Designing a minibinder for 8-oxo-dGTP diphosphatase

The target is 8-oxo-dGTP diphosphatase, with this sequence: MKKYNIIVVFDKTEKRILMCKRAKNPFKGKFNFVGGKVEQGETEDAAAYRELYEETGISKEDIILTRLMDFKYYTNDLELEVYSGKLNKDVTLVEEINKLSWIDRTENFCDMERFAGKSNIEHILQIVESYKEVTLK

The starting binder is: MRIEIKFPGVDIVEISVLPEVEKALIKKLGEEKSERILLSLLGYYGAFLQAKREGLSDEEIEEKLEKGEISPEEAIEYLESQ

Computed backbone of the complex, before any changes:
Amino acid sequence: MKKYNIIVVFDKTEKRILMCKRAKNPFKGKFNFVGGKVEQGETEDAAAYRELYEETGISKEDIILTRLMDFKYYTNDLELEVYSGKLNKDVTLVEEINKLSWIDRTENFCDMERFAGKSNIEHILQIVESYKEVTLK
Amino acid sequence: MRIEIKFPGVDIVEISVLPEVEKALIKKLGEEKSERILLSLLGYYGAFLQAKREGLSDEEIEEKLEKGEISPEEAIEYLESQ
Repeated sequence: MKKYNIIVVFDKTEKRILMCKRAKNPFKGKFNFVGGKVEQGETEDAAAYRELYEETGISKEDIILTRLMDFKYYTNDLELEVYSGKLNKDVTLVEEINKLSWIDRTENFCDMERFAGKSNIEHILQIVESYKEVTLK
Repeated sequence: MRIEIKFPGVDIVEISVLPEVEKALIKKLGEEKSERILLSLLGYYGAFLQAKREGLSDEEIEEKLEKGEISPEEAIEYLESQ
């Protein structure tokens, strides 16, 4: 099974979302969520924290990640895992390859000139916001 | 919520959502809109599956989605028609 993750991070105020500006195709120059591949021998939770740390410098002490939802495509042997969390303090971000930005929740995340995808980012945010006590611990 | 959609000859798919979050989403938006949002996400990411069966690489699939050459809305319509 090829397993990928998406990690949705809100700042401590819950008003801004951490996004990365893609340095390479696909979606070069557009914002997307932090995420990556689950490696062999790695648990899904460990992969989410590892990807977040590698791309942003955010460590386990800074955030509690909740596994919010999964999409499984059995015939194609694919899984997408969505994690969410909120920073418990302000942190200094450490960029890997992609530039990082705090994007205000009021932005139009359906603007395909700025954001990867179409409505998917906005929809994920609506799901996260439906029960923040669970999704943004 | 687990949504299991069986496609003869295509794919068996599953959406798993934390039950508390699913209930809260339904309370906020109603069942119909909540289901549409989840199916839209399934269809968006499912578009990669359809193009992979046609032999495209992950990069090619993402490029086609960006250009609008494969449409999540078409995948959603297919899922809803089954």

All structures and outcomes here come from comparing computer predictions, and none is measured.

Step 1 examines S16M/E20I/E73Q, and the result is a large loss in predicted binding relative to the start. In the starting binder, Ser16 pairs its backbone with target Asp70, Glu20 rests on target Tyr131, and Glu73 forms a salt bridge with target Lys118. The variant cannot be placed reliably on the target, so there are no new contacts to show which replacement does the harm. The start remains the working design.

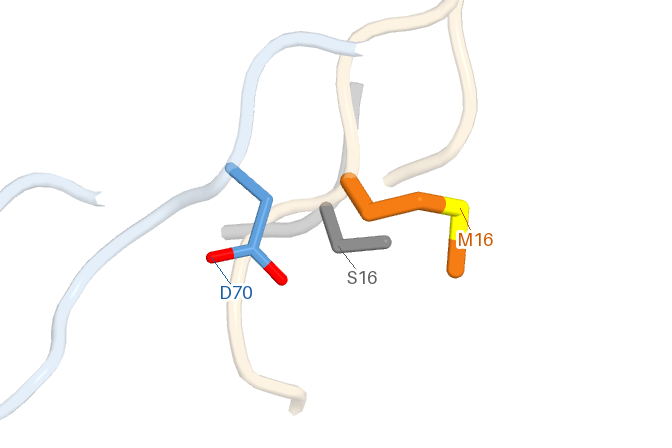
S16M is shown near target Asp70, with the old side chain gray, the new one orange and the target's residues blue. Throughout, dashed lines are the polar contacts of just the one model drawn; a bond that most other predictions lack is treated as absent in the text.

Step 2 checks I15V/L29I/L41R/E66K in silico, and it looks like a severe downgrade. Again no dependable complex emerges. The likeliest culprit is L41R: binder Leu41 nestles among target Phe71, Asn120, His123 and Ile124, and a charge is costly to bury in such a partly nonpolar site. The other replacements could contribute, and all four are dropped.

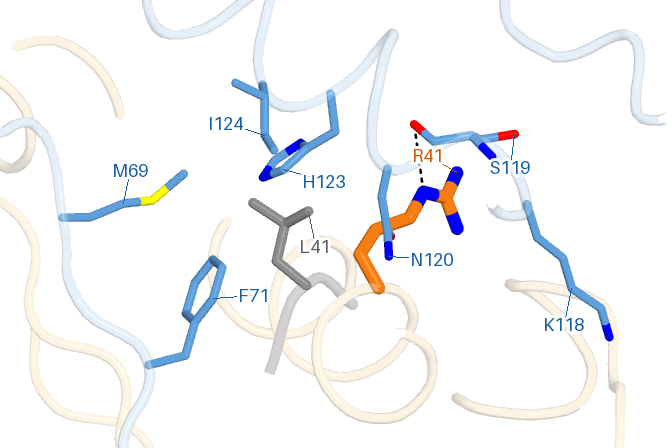
L41R is shown with target Phe71, Asn120, His123 and Ile124.

Given S40Y/L41I/Y44E in step 3, the model expects improved binding. Binder Tyr40 lies against target His123, which serine only grazed. Binder Ile41 keeps leucine's neighbors and adds a hydrogen bond from its backbone to target Asn120. Where binder Tyr44 simply leaned on target Gly117 and Asn120, Glu44 also hydrogen bonds to the backbone of target Lys118, Ser119 and Asn120. A loop entering a helix often exposes backbone NH groups, which would suit a carboxylate. The three replacements share the credit and enter the working design.

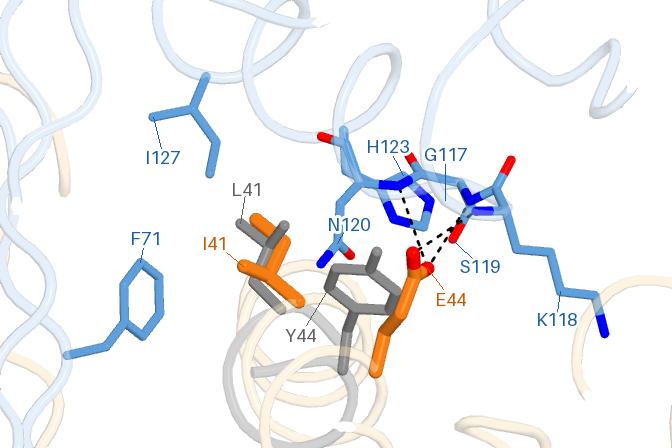
L41I and Y44E are shown with target Phe71, His123 and Gly117 through Asn120.

Next to the working design, the V10I/L18Q/E44Y variant of step 4 is predicted to bind worse. Binder position 10 stays peripheral, and binder Gln18 keeps the backbone pairing with target Leu68. The restored Tyr44 bonds to the backbone of target Gly117 but gives up glutamate's bonds to target Lys118, Ser119 and Asn120, a plausible source of the loss. The variant is set aside.

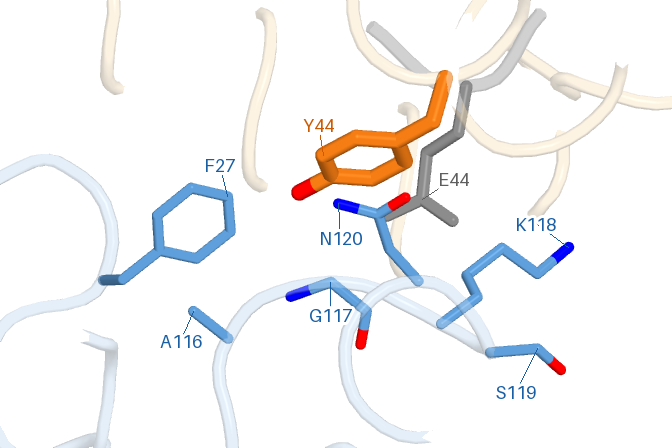
E44Y is shown with target Phe27 and Ala116 through Asn120.

Step 5 modifies the binder through R2F/L18V/E44N/E62W, and its predicted affinity falls sharply. The binder's shorter, neutral Asn44 bonds to target Asn120 but no longer holds the loop backbone. Binder Trp62 spreads over target Phe27, Met112 and Gly117, forfeiting glutamate's hydrogen bond to the Phe27 backbone. Little changes at binder positions 2 and 18, so the added packing may fail to repay the lost polar contacts. Nothing is kept.

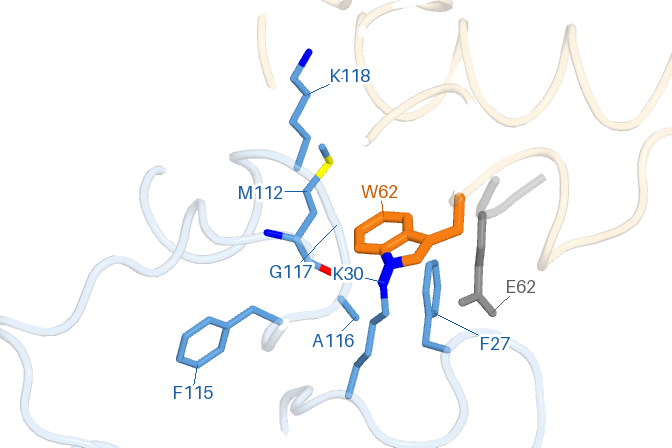
E62W is shown with target Phe27, Lys30, Met112 and Gly117.

In step 6, D11N/I15F/Y45I appears to leave modelled binding no better or worse. Binder Asn11 bonds to target Thr75 through its side chain, where aspartate used its backbone, and binder Phe15 meets target Phe71 as isoleucine did. Binder Ile45 retains target Tyr73 but loses tyrosine's reach to Leu80 and Asn120, suggesting that the large ring is dispensable. The working design stays as it is.

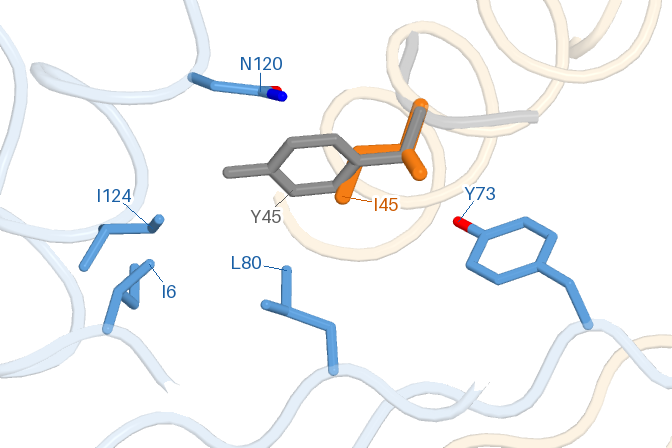
Y45I is shown with target Tyr73, Leu80 and Asn120.

Step 7 examines S16N/Y45T/F48Y/E66K, and the result is a gain in predicted binding. Binder Asn16 adds a side-chain hydrogen bond to the backbone pairing with target Asp70. Binder Thr45 gives up target Leu80 but touches Tyr73 and bonds to Asn120, a dual role suited to threonine's methyl and hydroxyl groups. Binder Tyr48 stays on target Phe27 while leaving Pro26. The charge reversal at binder position 66 swaps a salt bridge with target Lys30 for one with Glu113. All four are carried forward, including E66K, whose presence in step 2 shows why a group's result cannot be assigned to each member.

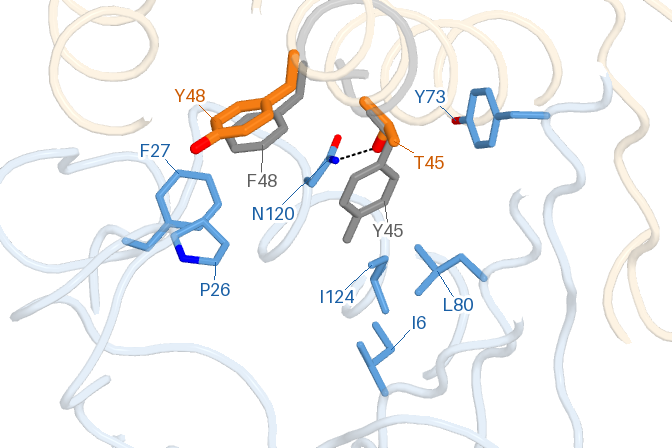
Y45T and F48Y are shown with target Pro26, Phe27, Tyr73 and Asn120.

Checked in silico in step 8, V10Y/N16R/Y48I/E73Q looks like a wash. Binder Arg16 forms a salt bridge with target Asp70 but also approaches target Arg67, so attraction and repulsion may cancel. Binder Ile48 still covers target Phe27, binder Tyr10 loses a backbone bond to target Thr75, and binder position 73 had little contact to lose. These replacements are not adopted.

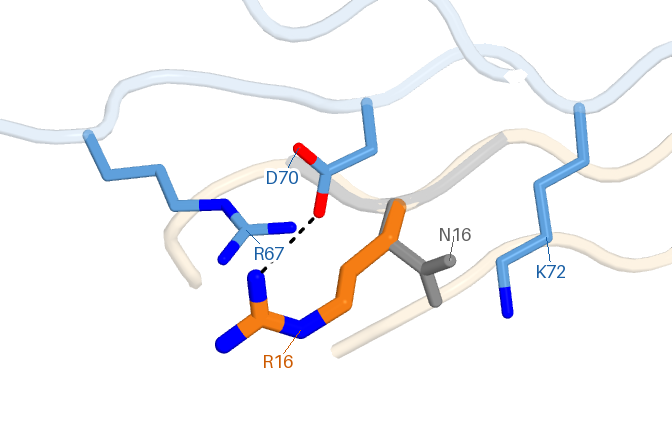
N16R is shown with target Arg67, Asp70 and Lys72.

Given D11G alone in step 9, the model expects stronger binding. Binder Asp11 made hydrogen bonds with target Tyr74, Thr75 and Asn76, whereas glycine hardly reaches Thr75, so local contacts do not explain the gain. Elsewhere, binder Glu14 gains a salt bridge with target Lys72, and binder Asn16 and Leu38 settle against target Asp70 and Phe71, respectively. Glycine's flexibility may let the strand seat more comfortably. D11G joins the working design.

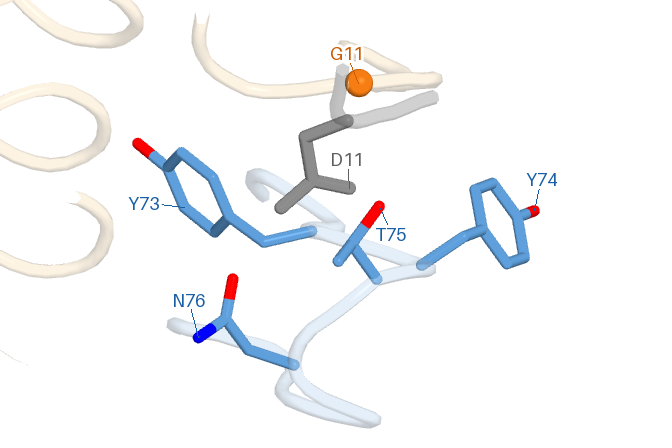
D11G is shown with target Tyr73 through Asn76.

Next to this working design, the L38E variant of step 10 is predicted to bind far worse. Binder Leu38 lay against target Phe71, and with glutamate there the model finds no trustworthy arrangement. This single replacement probably puts a charge where it must shed water with no partner to compensate. Leucine stays.

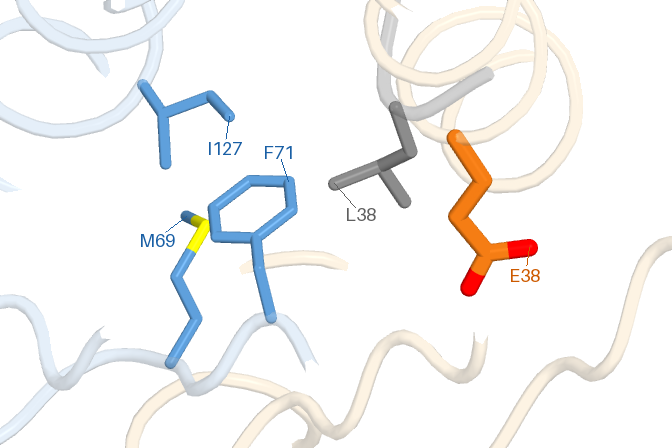
L38E is shown with target Met69, Phe71 and Ile127.

Step 11 alters the binder through N16D/I41L/T45Y/Y48F, and its computed affinity drops steeply. Binder Asp16 keeps only the backbone pairing with target Asp70, and the two carboxylates may repel. The other replacements restore starting residues: Phe48 stays on target Phe27, while Leu41 and Tyr45 actually touch more of the target than the residues they replace. More contact need not mean a better design, and the set is discarded.

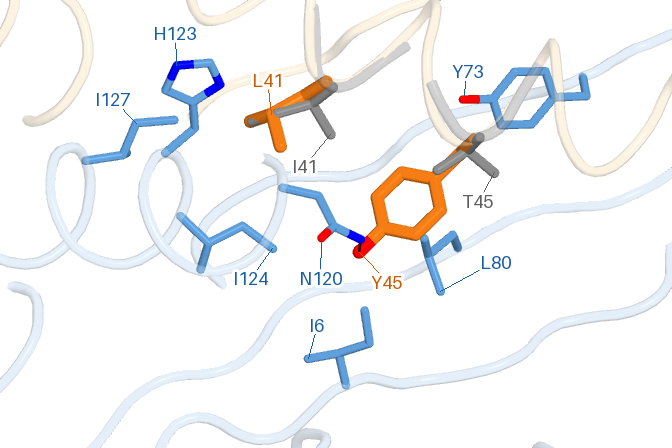
I41L and T45Y are shown with target Tyr73, Leu80, Asn120 and His123.

In this model, the N16K/E44S/T45N of step 12 appears to leave the binder much worse at binding. Binder Lys16 loses asparagine's side-chain bond to target Asp70 and sits near the like charge of target Lys72. Binder Ser44 seems too short for the loop bonds that glutamate made. Binder Asn45 still engages target Tyr73 and Asn120, making the first two replacements the likelier causes. None is retained.

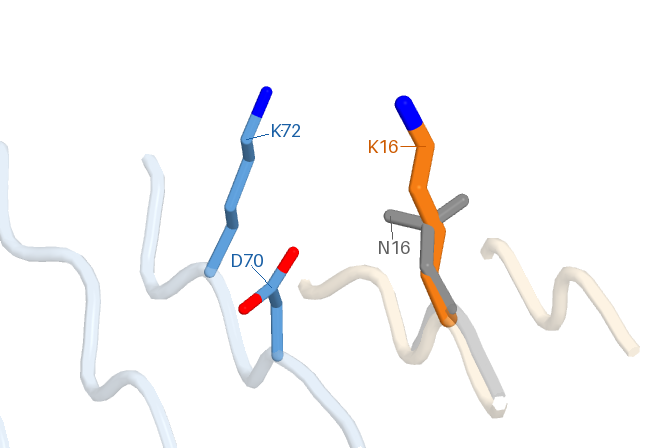
N16K is shown with target Asp70 and Lys72.

Step 13 examines E20R/L25R/K28R and finds a large loss in predicted binding. Binder Glu20 had rested on target Tyr131 and Val134, and binder Leu25 on target Ile127 and Ser130, with binder Lys28 at the fringe. The variant has no reliable docked structure to inspect, but replacing leucine with a charge beside target Ile127 is a reasonable suspect. The working design is unchanged.

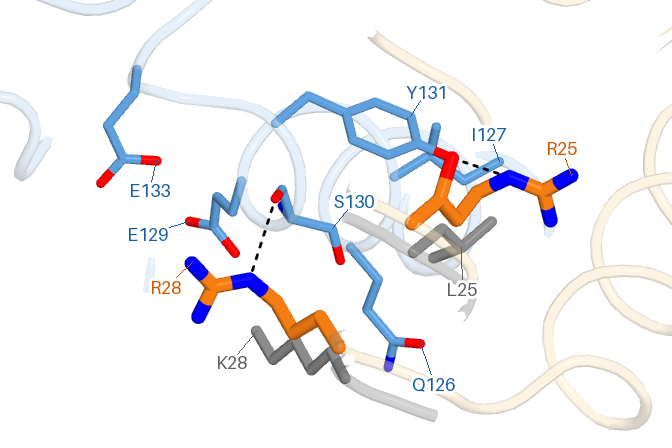
L25R and K28R are shown with target Gln126, Ile127, Ser130 and Tyr131.

Step 14 checks V13I in silico, and it looks like a downgrade. Binder Ile13 contacts target Tyr73 just as valine did, but binder Asn16, Leu38 and Ile41 lose their packing against target Asp70, Phe71 and Ile124, respectively. One extra carbon may be enough to shift a snug interface, and valine is kept.

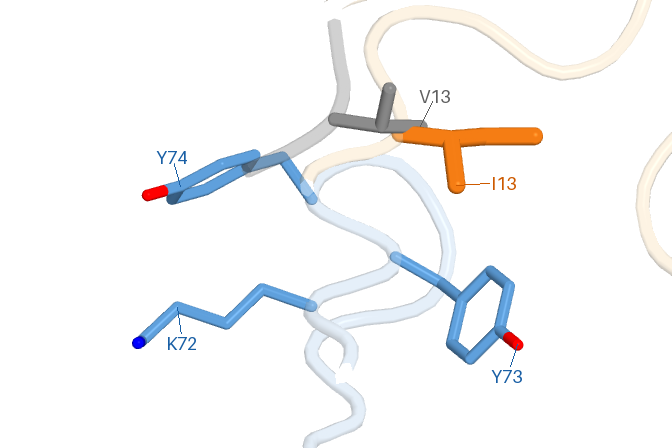
V13I is shown with target Lys72, Tyr73 and Tyr74.

Given D58M in step 15, the model expects greatly diminished binding. Binder Asp58 sat against target Asn25 and Pro26, while methionine lies on Pro26 and Phe27. That small shift does not explain so large an effect. The binder may move as a whole, since its Glu14 loses the salt bridge to target Lys72 and its Leu38 leaves target Phe71. Aspartate remains.

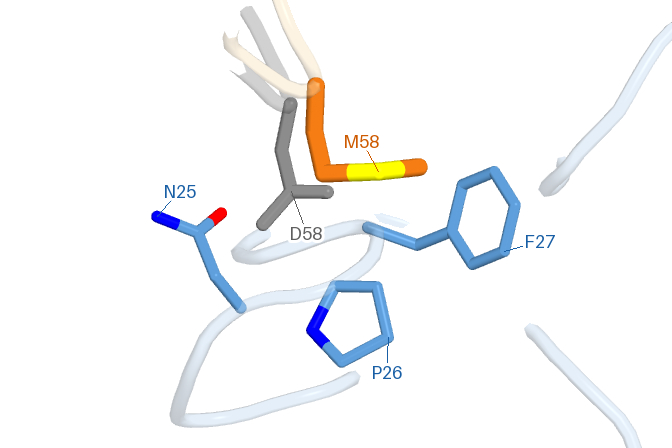
D58M is shown with target Asn25, Pro26 and Phe27.

Compared with the working design, the E44K/R53P/L65F variant of step 16 is predicted to bind far worse. Binder Lys44 cannot accept hydrogen bonds as glutamate did and only brushes target Lys118. Binder Pro53 loses arginine's contacts with target Thr75 and Asn76 and may distort its own helix. Binder position 65 loses a contact that was already marginal. The variant is rejected.

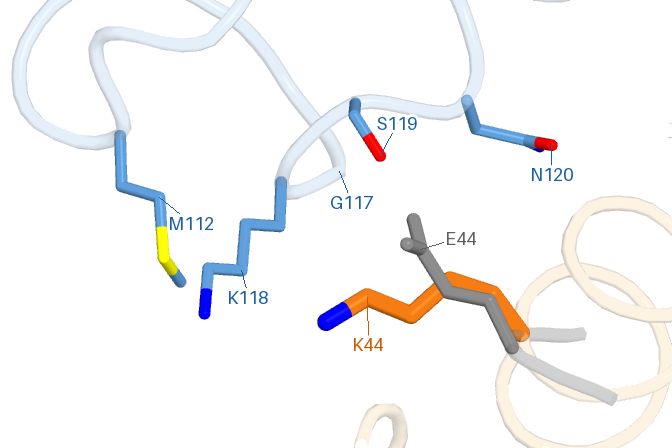
E44K is shown with target Met112 and Gly117 through Asn120.

The best design overall is the one from step 9, which carries D11G/S16N/S40Y/L41I/Y44E/Y45T/F48Y/E66K. Its interface is confidently modelled, and it is predicted to bind far better than the start.

Its sequence is: MRIEIKFPGVGIVEINVLPEVEKALIKKLGEEKSERILLYILGETGAYLQAKREGLSDEEIEEKLKKGEISPEEAIEYLESQ

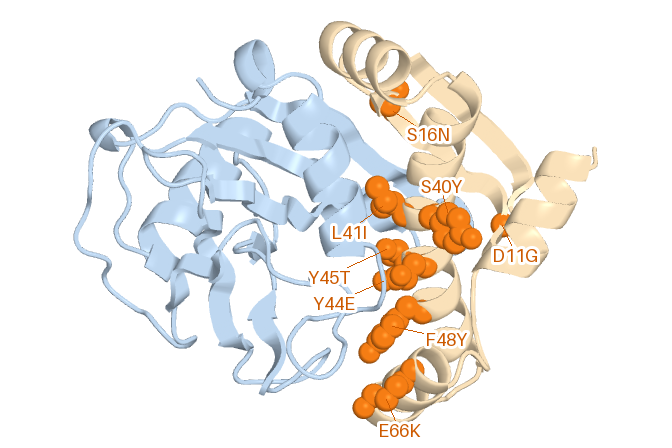
The final complex is shown with the target pale blue, the binder pale orange and the side chains that differ from the start as orange spheres.

Against this target, the predictions favor a binder strand whose positions 12, 14, 16 and adjoining 18 pair by backbone with target Tyr74, Lys72, Asp70 and Leu68. Along it, they prefer glycine to aspartate at 11 and valine to isoleucine at 13, both tested alone. At 16 they favor a side chain that bonds to target Asp70: asparagine serves and arginine seems tolerated, while methionine, aspartate and lysine appear only in losing combinations.

They also favor nonpolar binder residues at 25, 38, 41 and 42, covering the patch around target Phe71, Ile124 and Ile127. Charges introduced at 25, 38 or 41 always accompany a large predicted loss, though only L38E is isolated. Glutamate is preferred at binder position 44, facing the backbone of target Lys118 and Ser119; every variant that removes it fares worse, always alongside other replacements. Binder Tyr40 on target His123, Thr45 by target Tyr73 and Asn120, and Lys66 by target Glu113 have support only as members of improving groups. At the edge of the site, the predictions favor keeping binder Asp58 over methionine and, less certainly, keeping proline out of the helix at 53.